A histidine is the signature residue of an HPt domain, where it relays a phosphoryl group, and one lies in the helical site considered here. The target is an HPt domain-containing protein from Pezizomycotina, possibly just one domain of it, and the binder is a nanobody. All structures and effects come from computation, not from experiment.

Target: MDDDEEEREFSKSIVFGFFEQAEQTFEEMKEALDKSDLAALASLGHFLKGSSATLGLTKVKDSCERIQHFGQKKDESGTVDEPDAAVCLKRIRETLKEVKEQYQEVEGVLRKFYA

Starting nanobody: QVQLVESGGGLVQAGGSLRLSCAASGAVSIIKAMTWFRQAPGKEREFVAAVRWIDDKTTYLPSVKGRFTISRDNAKNTVYLQMSSLKPEDTAVYYCGGSTRPNYFFEYFQNYWGQGTQVTVSS

Numbering runs sequentially along each chain, with no antibody scheme. At the start, the nanobody's CDR3 loop supplies most of the contacts, while its framework rests on target Phe10. Each step edits the baseline, the best design so far, and is compared with it.

## Step 1: Positions 103 and 109

Two CDR3 edits come together: Asn103 to Phe and Phe109 to Leu. Asn103 touches target Gln21, and Phe109 touches target Gln21, Phe47 and Ser51. The pair is predicted to improve binding greatly and becomes the baseline.

Phe103 reaches target Ile14, Gly17, Phe18, Gln21 and Ser51, while Leu109 keeps only Phe47. Burying a ring among nonpolar side chains is a plausible source of the gain, though neither edit is tested alone.

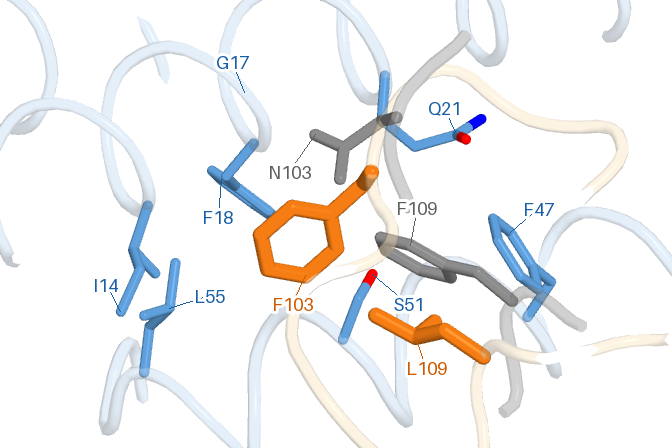
Asn103 to Phe and Phe109 to Leu near target Ile14, Phe18, Gln21 and Phe47, with old side chains gray, new ones orange and target residues blue. In every panel, a dashed line is a polar contact in that particular model; the discussion ignores those that don't recur across predictions.

## Step 2: Position 105

The edit is Phe105 to Leu, at a CDR3 ring lying against target Ser13 and Ile14. It scores far below the baseline and is dropped. Leucine retains only Ile14, and binder Pro102 loses touch with target Glu20. A broad ring probably covers this stretch of helix better than a branched chain.

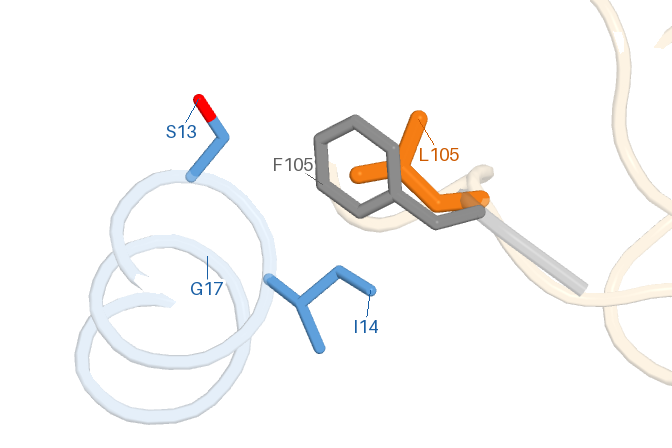
Phe105 to Leu beside target Ser13, Ile14 and Gly17.

## Step 3: Position 102

Next comes Pro102 to Leu, where the CDR3 proline rests on target Glu20 and Gln21. This is expected to help, and it joins the baseline.

Leucine keeps both contacts and adds a backbone hydrogen bond to Gln21, while binder Phe103 now reaches target Leu55. Proline has no backbone NH and restricts the chain, so replacing it may let the loop settle more closely.

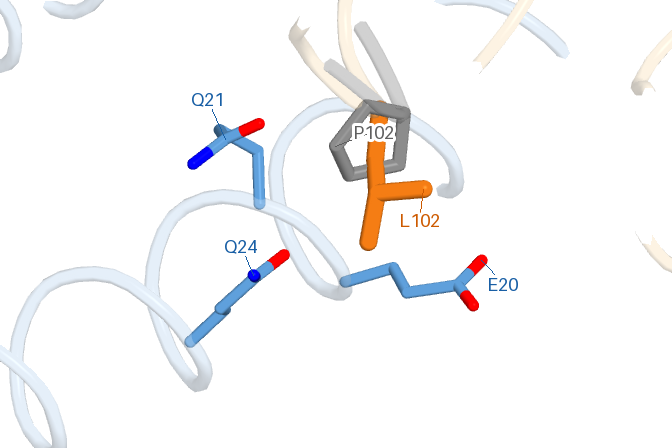
Pro102 to Leu beside target Glu20, Gln21 and Gln24.

## Step 4: Position 102

Leu102 to Ile swaps isomers at the residue that touches target Glu20 and Gln21. The edit is predicted to be neutral, so leucine stays. Isoleucine makes the same contacts and the same backbone hydrogen bond, suggesting that side-chain branching matters little here.

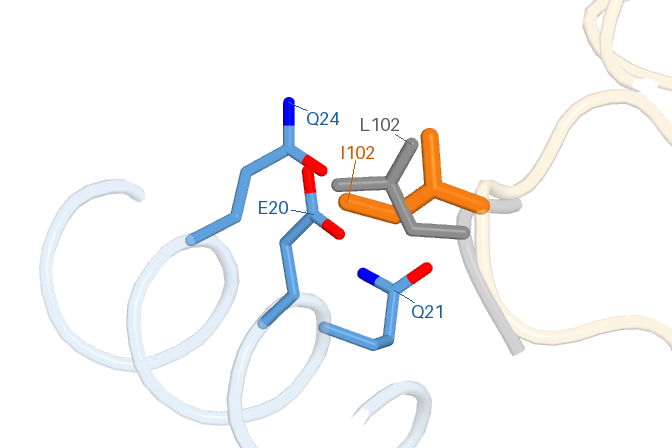
Leu102 to Ile beside target Glu20, Gln21 and Gln24.

## Step 5: Position 105

Phe105 to Val replaces the ring on target Ser13 and Ile14. It is computed to be unfavorable and is set aside. Valine, like leucine, touches only Ile14, and framework Leu61 loses its contact with target Phe10. The missing ring is again the likely cost, though the contacts do not explain why the smaller valine suffers less than leucine.

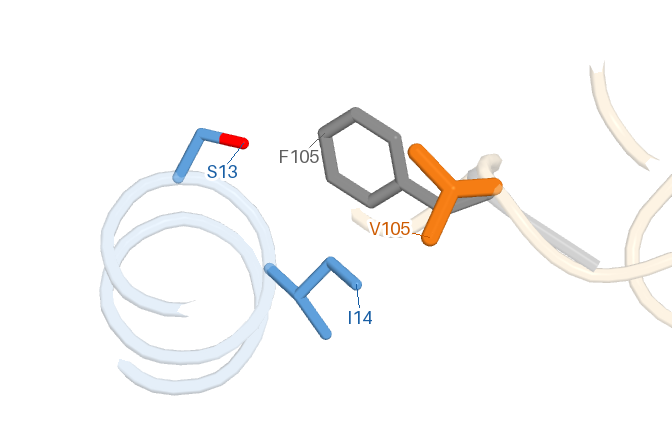
Phe105 to Val beside target Ser13 and Ile14.

## Step 6: Positions 52 and 103

This step combines Arg52 to Gln with Phe103 to Asn. Arg52, in CDR2, forms a salt bridge with target Glu20, and Phe103 touches target Ile14, Phe18, Gln21, Ser51 and Leu55. The combination is predicted to impair binding severely and is discarded.

Gln52 finds no lasting partner. Asn103 touches Gly17 and hydrogen-bonds to Gln21 but leaves the nonpolar residues, and binder Leu102 loses its hydrogen bond. Both the lost charge pair and the lost ring may contribute.

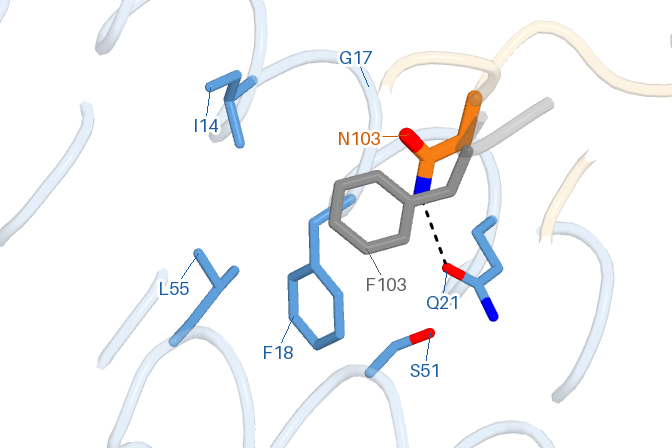
Phe103 to Asn near target Ile14, Phe18, Gln21, Ser51 and Leu55.

## Step 7: Positions 52 and 109

Arg52 to Tyr is paired with Leu109 to Asn. The arginine pairs with target Glu20, while the leucine only grazes target Phe47. The result scores far below the baseline, which stands.

Tyr52 makes no stable contact, Asn109 still just brushes Phe47, and binder Phe103 slips off target Leu55. The broken salt bridge is a likely cause, but a polar amide beside an aromatic ring could also cost something.

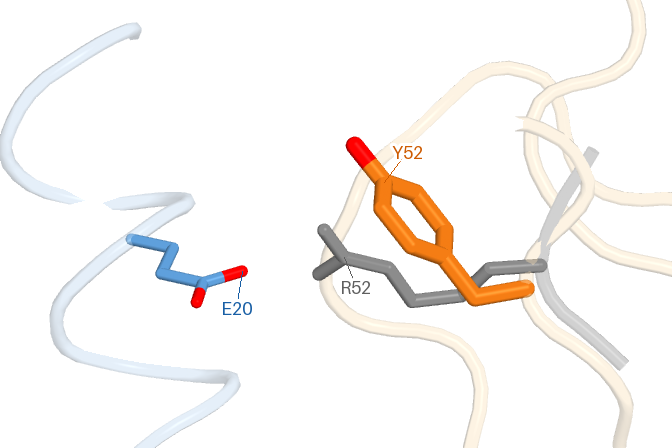
Arg52 to Tyr near target Glu20.

## Step 8: Position 102

Leu102 to Phe enlarges the side chain on target Glu20 and Gln21. No real change in binding is predicted, and leucine remains. The ring adds a contact with target Gln24 and preserves the backbone hydrogen bond. Three side chains now perform alike, which points to the backbone as what counts here.

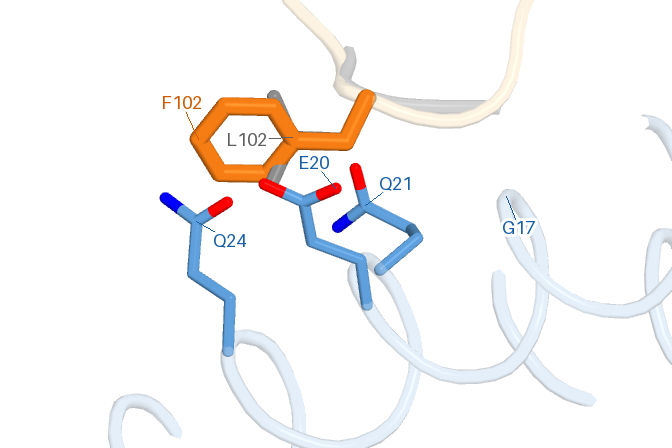
Leu102 to Phe beside target Gly17, Glu20, Gln21 and Gln24.

## Step 9: Position 108

The edit is Tyr108 to Thr. In the baseline, this CDR3 tyrosine lies against target Gly50 and Thr54, hydrogen-bonding to the backbone of the first and also to the second. The change is expected to hurt and is not kept.

Threonine only skims Thr54, and new contacts from binder Phe106 and Leu109 do not compensate. It has a hydroxyl too, but probably lacks the reach and the flat face that suit a glycine-bearing helix surface.

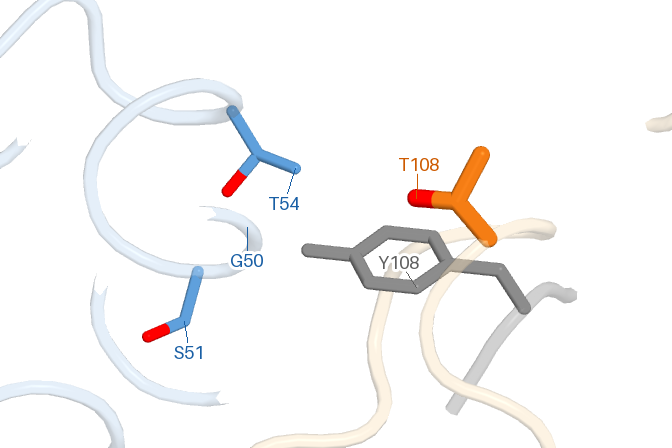
Tyr108 to Thr near target Gly50, Ser51 and Thr54.

## Step 10: Position 52

Arg52 to Met, on its own, alters the partner of target Glu20. It is predicted to be deleterious, so arginine stays.

Methionine holds no steady contact. Binder Lys65 also loses its salt bridge with target Glu6, and Phe103 its contact with target Leu55. Since Gln, Tyr and Met all fail to engage Glu20, the positive charge appears to be what matters.

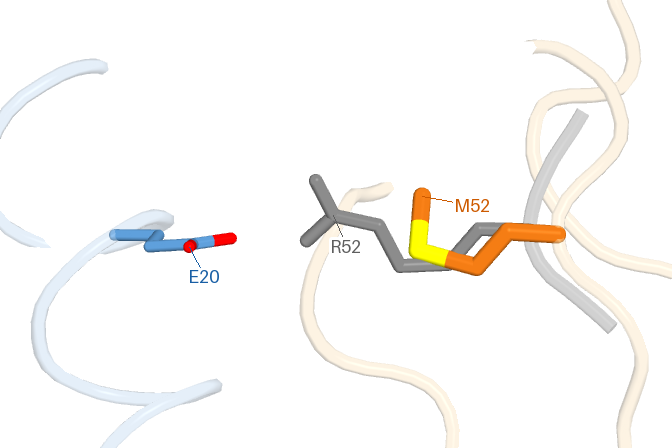
Arg52 to Met near target Glu20.

## Step 11: Positions 103 and 109

Phe103 to His comes with Leu109 to Gly. Phe103 sits among target Ile14, Phe18, Gln21, Ser51 and Leu55, and Leu109 lightly touches target Phe47. Together they are computed to be highly unfavorable and are rejected.

His103 hydrogen-bonds to Gln21 and touches Phe47 but gives up the other contacts, and Gly109 makes no lasting contact. A polar ring seems a poor match for the nonpolar patch, though glycine may also loosen the loop.

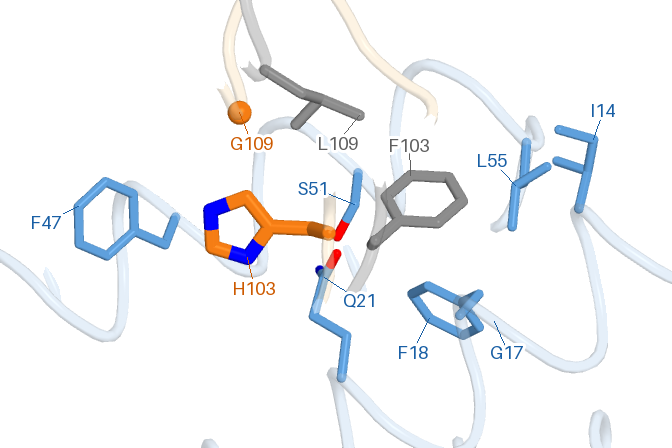
Phe103 to His and Leu109 to Gly near target Ile14, Phe18, Gln21 and Phe47.

## Step 12: Positions 102 and 105

Here Leu102 to Ile accompanies Phe105 to Glu. The old residues touch target Glu20 and Gln21, and target Ser13 and Ile14, respectively. This design scores far below the baseline and is abandoned.

No reliable binding pose emerges, so contacts cannot be read. Because Ile102 alone is neutral, suspicion falls on Glu105, which would put a charge against nonpolar Ile14.

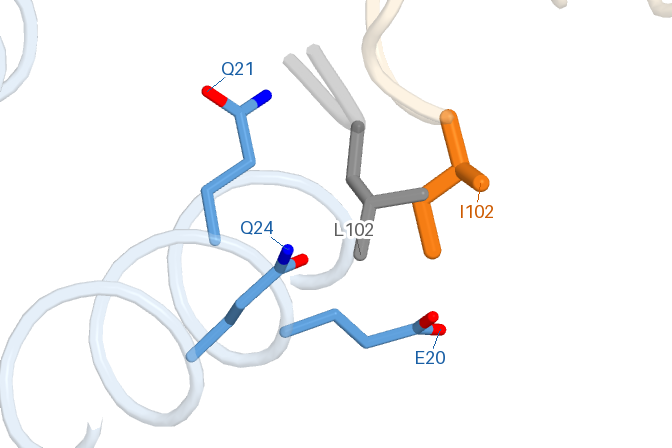
Leu102 to Ile, shown with target Glu20, Gln21 and Gln24.

## Step 13: Position 106

Phe106 to Pro changes a CDR3 residue spanning target Ile14 and Thr54. It is expected to hurt badly, and the baseline holds. Proline keeps only Thr54, a residue that binder Phe103 now touches and Tyr108 no longer rests on. Proline is probably too short to bridge the two helices and may also distort the loop.

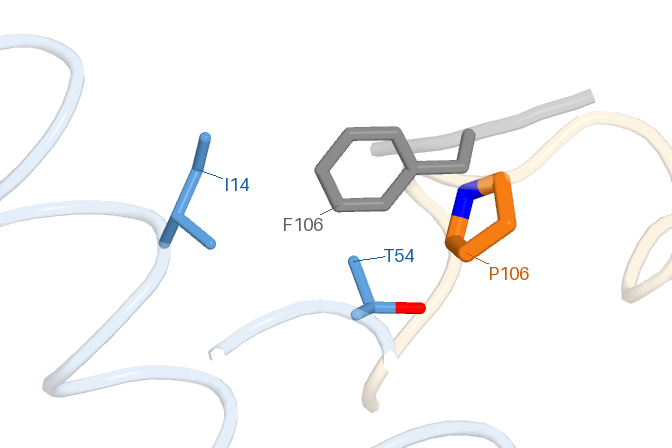
Phe106 to Pro near target Ile14 and Thr54.

## Step 14: Positions 106 and 108

The edits are Phe106 to Leu and Tyr108 to Phe. Phe106 touches target Ile14 and Thr54, and Tyr108 hydrogen-bonds to target Gly50 and Thr54. They are predicted to impair binding sharply, and neither is retained.

Leu106, like proline, misses Ile14. Phe108 still lies on Gly50 but loses both hydrogen bonds, and binder Phe103 leaves target Leu55. Shorter reach and the missing hydroxyl could each be responsible.

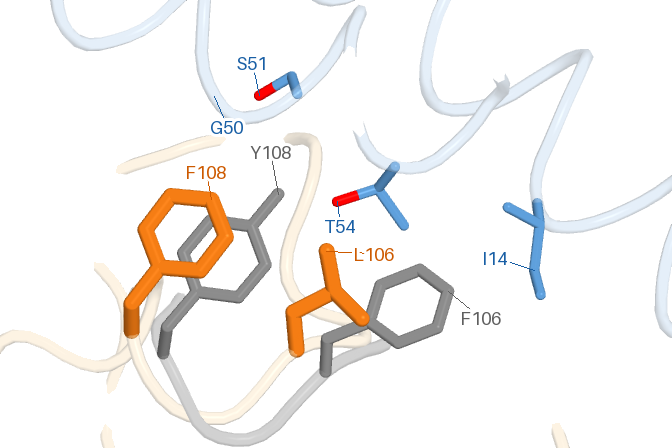
Phe106 to Leu and Tyr108 to Phe near target Ile14, Gly50, Ser51 and Thr54.

## Step 15: Positions 101 and 109

Arg101 to Asn is combined with Leu109 to Phe, both in CDR3. Arg101 touches target Gln21 and Phe47, while Leu109 makes only glancing contact with that same Phe47. The pair is predicted to be beneficial and becomes the baseline.

Asn101 keeps Phe47, and the restored Phe109 covers target Phe47, Gly50 and Ser51. Binder Phe103 trades Gln21 for Thr54, and Tyr108 exchanges its earlier hydrogen bonds for one to target His46. Fuller packing at 109 may explain the gain, but the two edits cannot be separated.

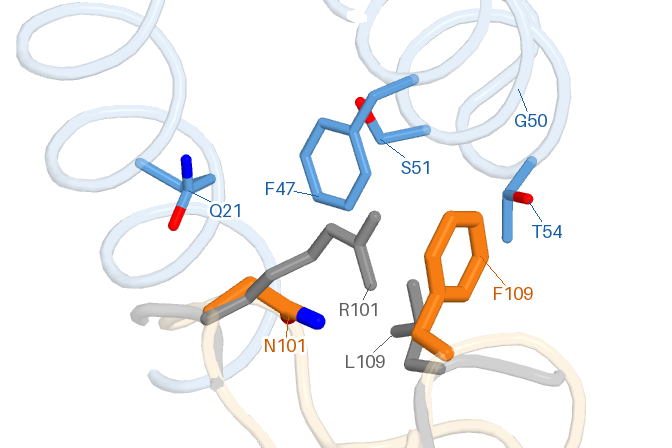
Arg101 to Asn and Leu109 to Phe near target Gln21, Phe47, Gly50 and Ser51.

## Step 16: Positions 103 and 105

Phe103 to Asp is made with Phe105 to Met. Phe103 touches target Ile14, Phe18, Ser51, Thr54 and Leu55, and Phe105 covers target Ser13 and Ile14. The outcome is computed to be strongly unfavorable, and both edits are dropped.

The complex has no dependable pose to inspect. Burying a carboxylate in the nonpolar patch would be costly, and losing the ring at 105 probably adds to the damage.

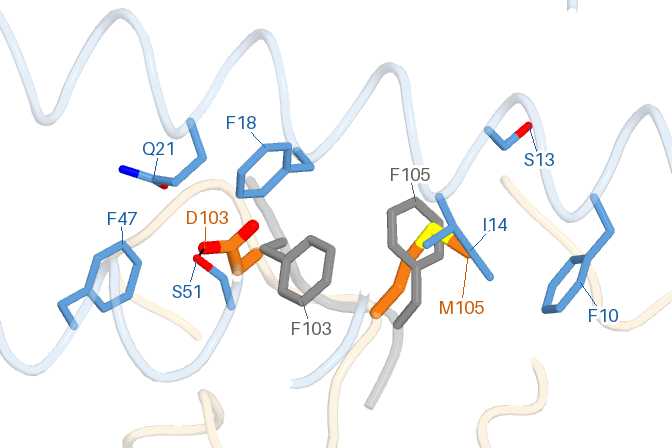
Phe103 to Asp and Phe105 to Met, shown with target Ser13, Ile14, Phe18 and Ser51.

## What the target wants

The best design is the one from step 15, which has a confidently modelled interface and scores far above the start. Its net edits are Arg101 to Asn, Pro102 to Leu and Asn103 to Phe.

Final nanobody: QVQLVESGGGLVQAGGSLRLSCAASGAVSIIKAMTWFRQAPGKEREFVAAVRWIDDKTTYLPSVKGRFTISRDNAKNTVYLQMSSLKPEDTAVYYCGGSTNLFYFFEYFQNYWGQGTQVTVSS

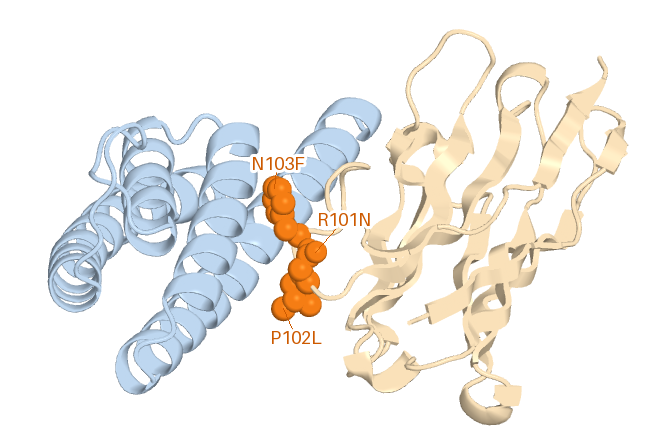
The final complex, with the target pale blue, the binder pale orange and side chains that differ from the start as orange spheres.

The predictions favor a CDR3 rich in aromatic rings: Phe103 against target Ile14, Phe18 and Leu55, Phe105 over Ser13 and Ile14, and Phe106 between Ile14 and Thr54. They also favor tyrosine at 108, which hydrogen-bonds to target His46 in the final model. Phe109 and Asn101, both on target Phe47, are supported only as a pair.

Around this core, the models prefer arginine at 52 to pair with target Glu20, and accept Leu, Ile or Phe at 102, each with a backbone hydrogen bond to target Gln21. Binder Phe47, Thr59, Leu61 and Pro62 surround target Phe10, and binder Lys65 pairs with target Glu6, though no step edits them.

The predictions argue against smaller side chains at 105, 106 and 108, proline at 102 or 106, and removing the charge at 52. Every design that puts a polar or acidic residue in place of Phe103 or Phe105 also scores far lower, even when it gains a hydrogen bond.